# Mutating a minibinder against a guanylyltransferase

The target is the probable molybdenum cofactor guanylyltransferase of *Nitratifractor* sp.

Target sequence: MLANAVILAGGKSSRMGSDKALLPFGGYPTLAEYQYRRLSILFENVYISTKEDKFDFEAPLILDKEKSSSPLLAAASIFETIQDDFFLIAVDMPLLDIESIKKLLKLYREQPESAVYLFESAEGLEPTAAIYRQRCYKTLREQLRAGRHSMRECIAREPYHALQIESENAFLNTNYESEYVKALEIYANREL

Starting binder: MMTEQEEIAELFRETMRQAIAAFRQYVAGKMDDEASYEALARLIERQRELSEEYQRLKREAAAQ

The predicted pose of the binder on its target:
Amino acid sequence: MLANAVILAGGKSSRMGSDKALLPFGGYPTLAEYQYRRLSILFENVYISTKEDKFDFEAPLILDKEKSSSPLLAAASIFETIQDDFFLIAVDMPLLDIESIKKLLKLYREQPESAVYLFESAEGLEPTAAIYRQRCYKTLREQLRAGRHSMRECIAREPYHALQIESENAFLNTNYESEYVKALEIYANREL
Amino acid sequence: MMTEQEEIAELFRETMRQAIAAFRQYVAGKMDDEASYEALARLIERQRELSEEYQRLKREAAAQ
């Protein structure tokens, strides 16, 4: 059974306050709280990986104190804190539904020989929609020491299992205003 | 005659249109307008309330 989930919320807000993790979504004041609350139904422990405490709700934080914006460095901090397997999701991926995550959890339980279980979209592997086993930490550390920061490269060095799902918008990142609006519309249609 | 479920669903859709409008105002203010942000957040919260009511009515109808 996988007890741990981590929301990858990224670094500091800009001085202008345009932090995507803090936009309202899904009935909550922020995307971060939306992800936290919905994942708490499925996981015993839900953490937020962040460079600073910027949230107006209580949640366990994993502080990523490295200067560079590198998902691989954030993952290293997560492994060092949790010292166990975990599910990782980007905060700005609100449309990956709970049923799809359950399918990934099923794969994790049924295929124990793999070290990484992740979704694959038309854009390729989704490293921030993935289960990582603790054993990945050694490979990740070796790669960082060699100066390479690619999550996909790290995954390729492990036995992994990719799951394709039919939802075209499941992995939509809310990076731009049009993507956020699209996510709001898709989410609303699902709620009715 | 319009059902209570249909009334809630229509309110939900209208609230979504208003939320998109509030977000567009927030963006037009260069994501710096506290009033537009607060309006968006209230509308998003209102959507959750309407969704919960819709699901409650749906469960009651199924239990008949």

All structures, and every gain, loss or tie in binding, are computed rather than measured.

## Variant 1

Problem: Binder Leu40, in helix 2, rests against target Pro24. Is the Leu40→Ala variant predicted to bind worse?

Solution: Yes, far worse, so the starting design remains the running best. No reliable bound arrangement emerges. Alanine is probably too short to cover the proline ring.

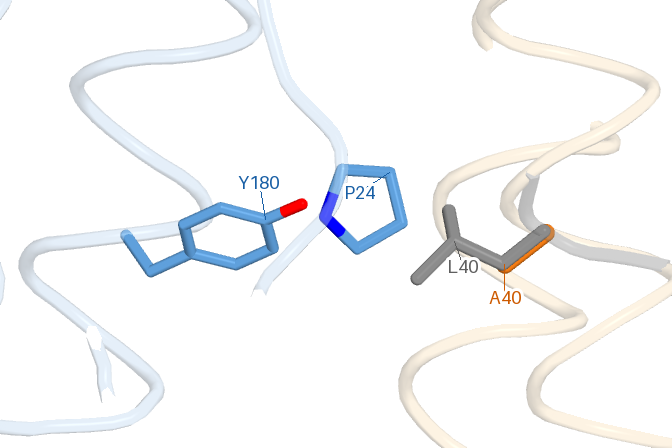
Leu40→Ala near target Pro24 and Tyr180, with the old side chain gray, the new one orange and target residues blue. These views use one predicted model apiece and draw its polar contacts as dashes; a bond that most other predictions lack is treated as absent in the text.

## Variant 2

Problem: In binder helix 1, Phe12 touches target Ala188, Glu191 and Leu192, and Ile20 touches target Val181 and Glu185. In helix 2, Arg48 meets target Gly27. Rate the combination of Phe12→Trp, Ile20→Ser and Arg48→Glu.

Solution: Very harmful to predicted binding. The binder cannot be placed with confidence. Added bulk, lost hydrophobic surface or reversed charge could each be responsible.

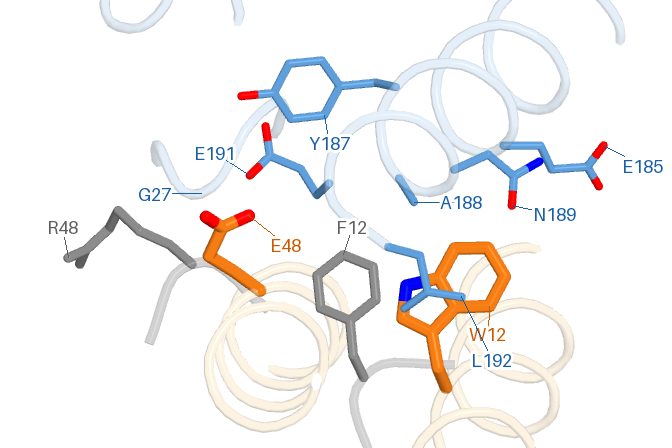
Phe12→Trp and Arg48→Glu, with target Gly27, Ala188, Glu191 and Leu192.

## Variant 3

Problem: Met31, in the binder's loop, touches target Ser18, while binder Leu40 and Arg48 meet target Pro24 and Gly27, respectively. Do Met31→Leu, Leu40→Val and Arg48→Thr affect binding?

Solution: They seem to: predicted binding weakens sharply, leaving no trustworthy complex. Valine and threonine shorten the side chains and suit helices less well, though no mutation can be blamed individually.

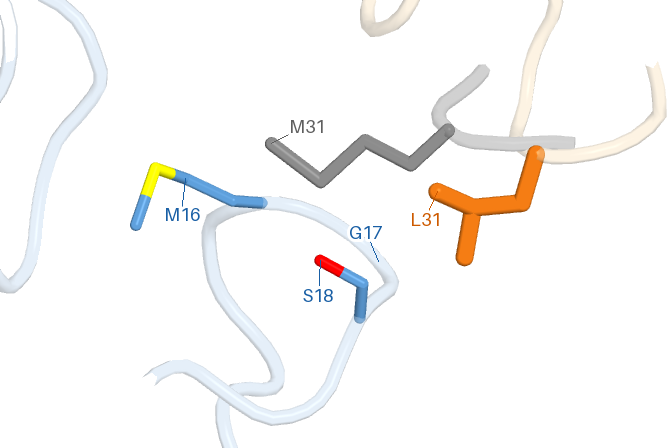
Met31→Leu beside target Met16, Gly17 and Ser18.

## Variant 4

Problem: Binder Met31 contacts target Ser18, and Ala41, in helix 2, sits against target Pro24. Is Met31→Ile with Ala41→Leu an upgrade or a downgrade?

Solution: A large predicted downgrade, with the binder's placement uncertain. Leucine may crowd the proline, but the loop mutation could also contribute.

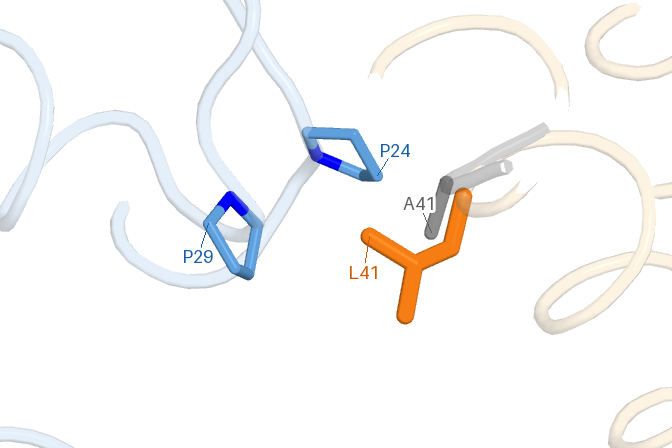
Ala41→Leu near target Pro24 and Pro29.

## Variant 5

Problem: Binder Phe23, in helix 1, nestles among target Leu23, Glu177, Tyr180 and Val181. Is the Phe23→Met variant expected to bind worse?

Solution: Yes, far worse, and no convincing binding mode appears. Methionine is also hydrophobic, so the site probably benefits from the ring's breadth and rigidity.

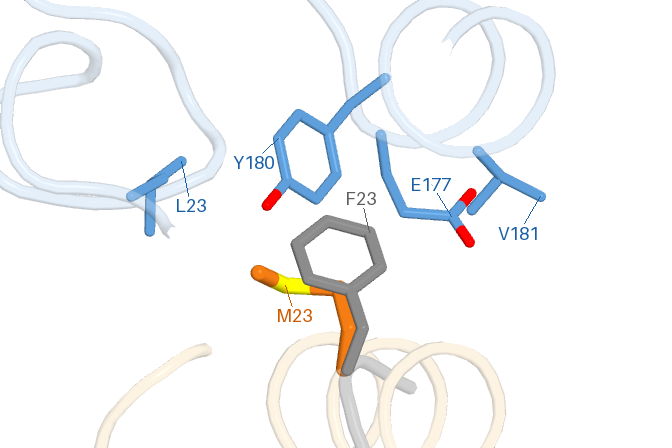
Phe23→Met among target Leu23, Glu177, Tyr180 and Val181.

## Variant 6

Problem: Binder Phe12 touches target Ala188, Glu191 and Leu192. A turn along helix 1, binder Met16 touches target Leu184 and Ala188. Rate Phe12→Tyr with Met16→Leu.

Solution: Highly beneficial to predicted binding, and both mutations enter the running best. Tyr12 keeps the old ring's partners, Leu16 adds target Glu185, and binder Met31 now reaches target Met16. Leucine, less flexible than methionine, may fit the target helix more snugly, although the credit cannot be divided.

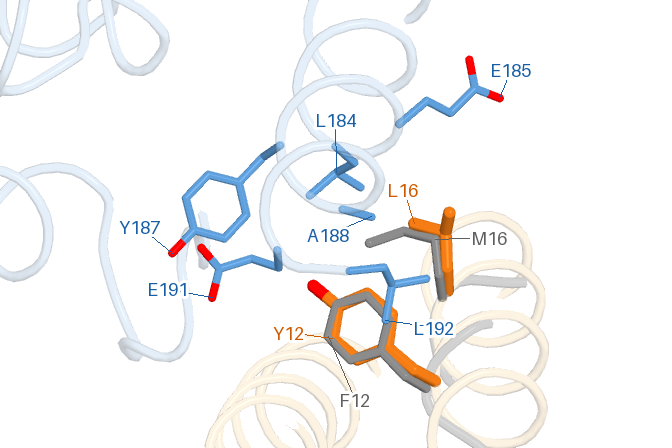
Phe12→Tyr and Met16→Leu facing target Leu184, Glu185, Ala188, Glu191 and Leu192.

## Variant 7

Problem: Binder Tyr37, in helix 2, leans on target Pro24 and hydrogen-bonds to the backbone of target Leu22 and Pro29. Does Tyr37→Phe affect binding?

Solution: It doesn't appear to in the prediction, so Tyr37 stays. Phenylalanine loses the hydrogen bonds but still touches the proline. Those bonds may gain little over bonds to water.

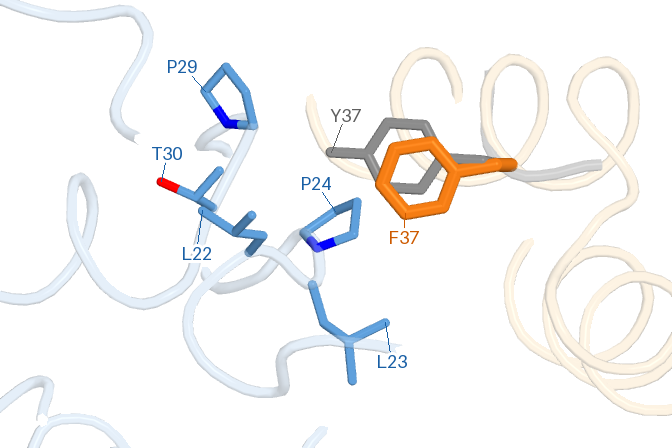
Tyr37→Phe beside target Leu22, Pro24 and Pro29.

## Variant 8

Problem: Binder Tyr37 again starts against target Pro24, bonded to the target backbone at Leu22 and Pro29. Is Tyr37→His an upgrade or a downgrade?

Solution: Neither; it is a predicted sideways move and is not kept. Histidine preserves these interactions, while binder Phe23 gains target Leu23 and binder Ala41 gains target Pro29. Various flat rings apparently serve here.

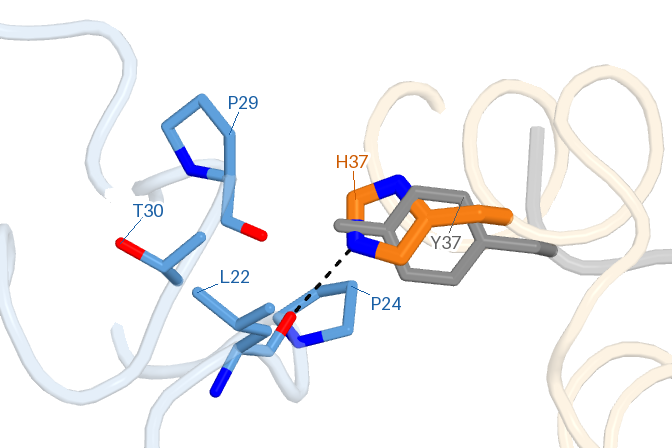
Tyr37→His with target Leu22, Pro24, Pro29 and Thr30.

## Variant 9

Problem: Binder Tyr12 contacts target Ala188, Glu191 and Leu192, and binder Leu16 contacts target Leu184, Glu185 and Ala188. Is the variant with Tyr12→Phe and Leu16→Ala predicted to bind worse?

Solution: Yes, worse. Phe12 keeps the same partners, but Ala16 only grazes the target. Binder Arg13 loses target Leu192, binder Leu40 loses target Tyr180, and binder Ser51 loses its hydrogen bond to target Glu191. A gap at position 16 is a plausible cause, though the missing hydroxyl may matter too.

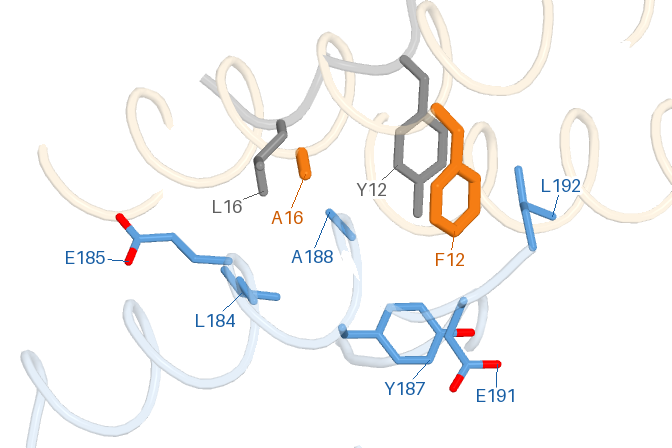
Tyr12→Phe and Leu16→Ala opposite target Leu184, Ala188, Glu191 and Leu192.

## Variant 10

Problem: Binder Phe23 lies against target Glu177, Tyr180 and Val181, and binder Ala41 against target Pro24. Rate Phe23→Glu with Ala41→Gly.

Solution: Very harmful, the prediction suggests, with no dependable complex to inspect. Glutamate may be repelled by target Glu177, and glycine may loosen helix 2.

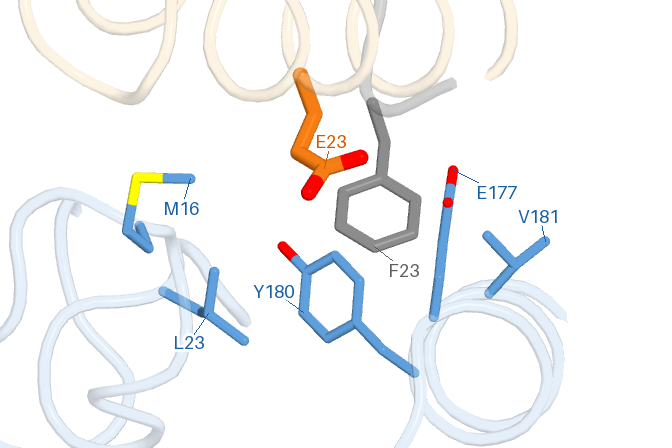
Phe23→Glu near target Glu177, Tyr180 and Val181.

## Variant 11

Problem: Binder Tyr12 touches target Ala188, Glu191 and Leu192, and binder Phe23 touches target Glu177, Tyr180 and Val181. Ser51, in helix 2, hydrogen-bonds to target Glu191. Do Tyr12→Arg, Phe23→Met and Ser51→Pro affect binding?

Solution: They seem to: computed binding weakens greatly, and the bound position is unresolved. Phe23→Met is already damaging alone in variant 5. Losing another ring and putting proline in a helix probably compound the harm.

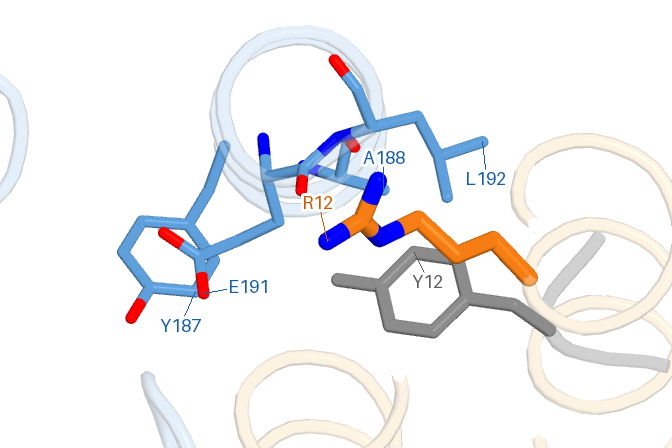
Tyr12→Arg, laid onto the earlier design's pose, with target Tyr187, Ala188, Glu191 and Leu192.

## Variant 12

Problem: Binder Ile44, in helix 2, presses against the target loop at Pro24, Phe25 and Gly27. Is Ile44→Asn an upgrade or a downgrade?

Solution: A large predicted downgrade. Asparagine keeps those neighbours and adds hydrogen bonds to the backbone of target Gly27 and Tyr28. However, binder Met31 loses target Met16 and Ser18, and binder Ala41 loses target Pro24. The new bonds probably fail to repay the cost of burying an amide in place of a hydrocarbon.

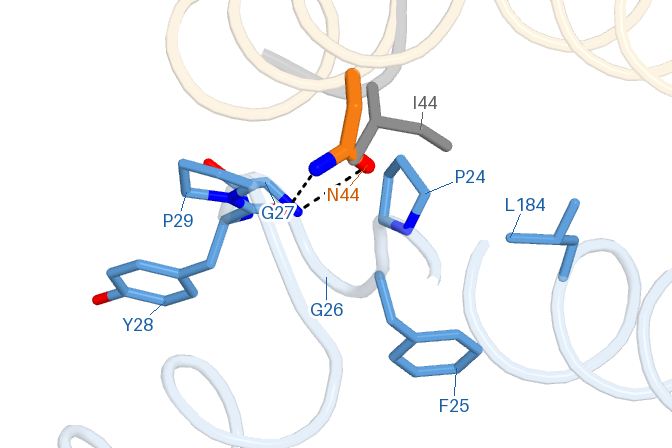
Ile44→Asn against target Pro24, Phe25, Gly27 and Tyr28.

## Variant 13

Problem: Binder Leu16 meets target Leu184, Glu185 and Ala188; binder Phe23 meets target Glu177, Tyr180 and Val181; and binder Ile44 meets target Pro24, Phe25 and Gly27. Is the variant with Leu16→Phe, Phe23→Lys and Ile44→Asn expected to bind worse?

Solution: Yes, far worse. Binder Lys23 and Arg24 form salt bridges with target Glu177 and Glu185, respectively, and Asn44 hydrogen-bonds to the target loop's backbone. Phe16 trades target Glu185 for Tyr187, while binder Tyr12 and Arg13 lose contacts. Ile44→Asn is costly alone, and the added polar bonds apparently cannot replace hydrophobic fit.

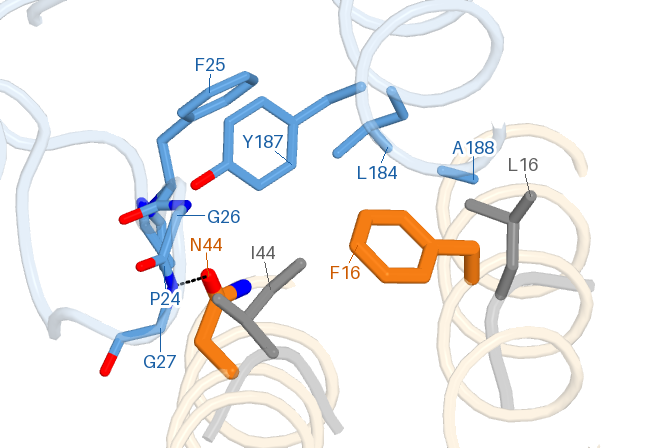
Ile44→Asn and Leu16→Phe, with target Pro24, Phe25, Gly27, Leu184 and Tyr187.

## Variant 14

Problem: Binder Phe23 touches target Glu177, Tyr180 and Val181, and binder Leu40 touches target Pro24 and Tyr180. Binder Arg48 hydrogen-bonds to the backbone of target Gly27. Rate Phe23→Leu, Leu40→Tyr and Arg48→Gln together.

Solution: Very harmful to modelled binding. The binder shifts: its Leu23 meets target Pro24, Tyr180 and Leu184, Tyr40 retains only the proline, and Gln48 has no lasting partner. Reshaping positions 23 and 40 may spoil the fit around target Tyr180, though losing the arginine could also count.

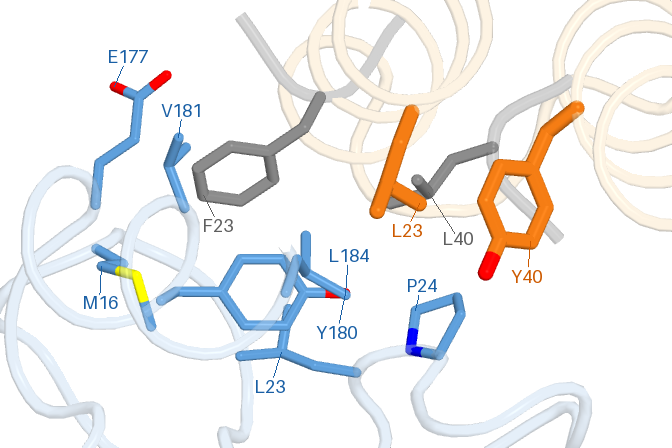
Phe23→Leu and Leu40→Tyr near target Pro24, Tyr180 and Leu184.

## Variant 15

Problem: Binder Arg13, in helix 1, touches target Leu192. Does Arg13→Phe affect binding?

Solution: It seems to: predicted binding improves, and Phe13 joins Tyr12 and Leu16 in the running best. The ring spans target Ala188, Asn189 and Leu192. Binder Tyr12 gains a hydrogen bond to target Glu191, while binder Leu40 loses target Tyr180. A ring probably covers this largely nonpolar patch better than a flexible, charged chain.

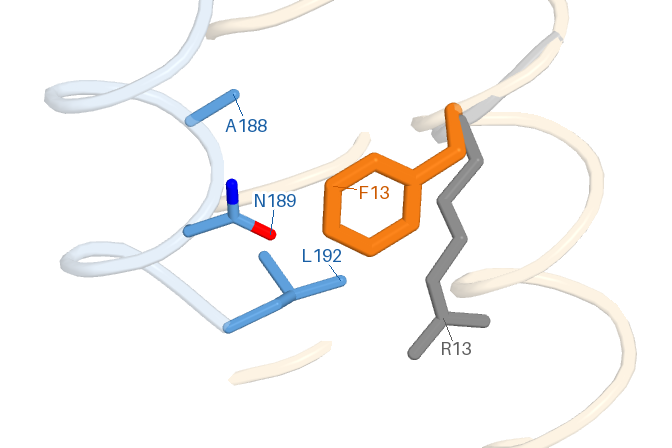
Arg13→Phe beside target Ala188, Asn189 and Leu192.

## Variant 16

Problem: Binder Met31 contacts target Met16 and Ser18. In helix 2, Leu40 contacts target Pro24, and Glu45 just brushes target Gly27. Is the combination of Met31→Tyr, Leu40→His and Glu45→Val an upgrade or a downgrade?

Solution: A predicted upgrade, and all three enter the running best. Tyr31 hydrogen-bonds to the backbone of target Arg15 and lies along target Met16 and Gly17. His40 keeps the proline contact and hydrogen-bonds to target Tyr180, while Val45 reaches target Tyr28 and Pro29. These gains plausibly outweigh binder Phe23 losing target Val181 and binder Tyr37 losing its bond to target Pro29, but each mutation's share is unknown.

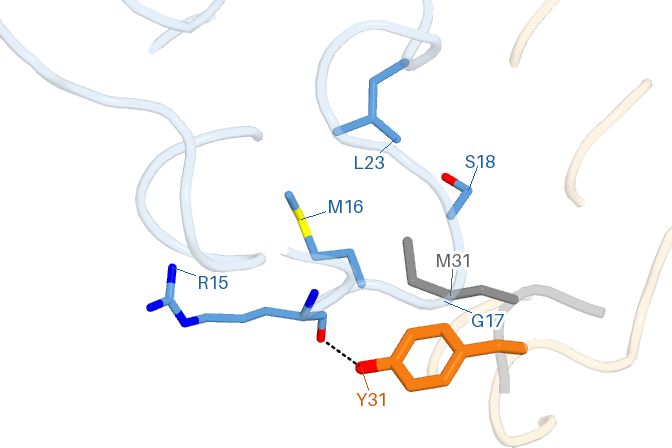
Met31→Tyr near target Arg15, Met16, Gly17 and Ser18.

## What this target wants

Variant 16 is the overall best, predicted to bind far better than the start. It carries Phe12→Tyr, Arg13→Phe, Met16→Leu, Met31→Tyr, Leu40→His and Glu45→Val.

Final binder: MMTEQEEIAELYFETLRQAIAAFRQYVAGKYDDEASYEAHARLIVRQRELSEEYQRLKREAAAQ

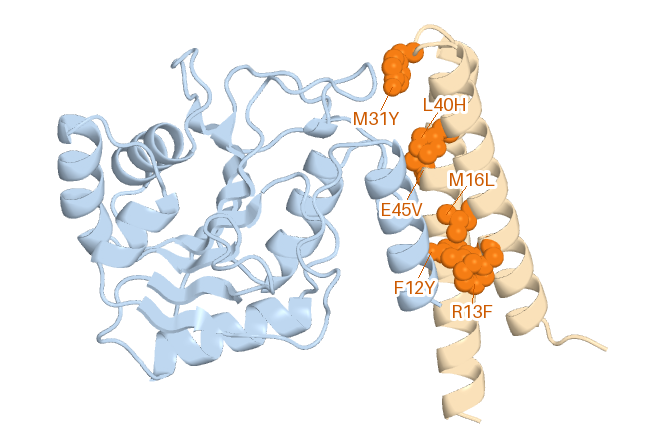
The final complex, with the target pale blue, the binder pale orange and side chains that differ from the start as orange spheres.

Along the target stretch from Glu177 to Leu192, the predictions favor a hydrophobic face on binder helix 1: aromatic rings at 12 and 13, leucine at 16, the retained isoleucine at 20, and especially phenylalanine at 23.

Against the target loop around Pro24, they favor hydrophobic isoleucine at binder position 44 and accept tyrosine, phenylalanine or histidine at 37. Binder Tyr31, His40 and Val45 are favored as a set. Keeping binder Ala41, Arg48 and Ser51 is prudent, though these, like Ile20, are changed only in combinations.

The predictions argue against trimming binder position 40, and probably 16, to alanine, against removing the ring at 23, and against making 44 polar, even when that adds hydrogen bonds.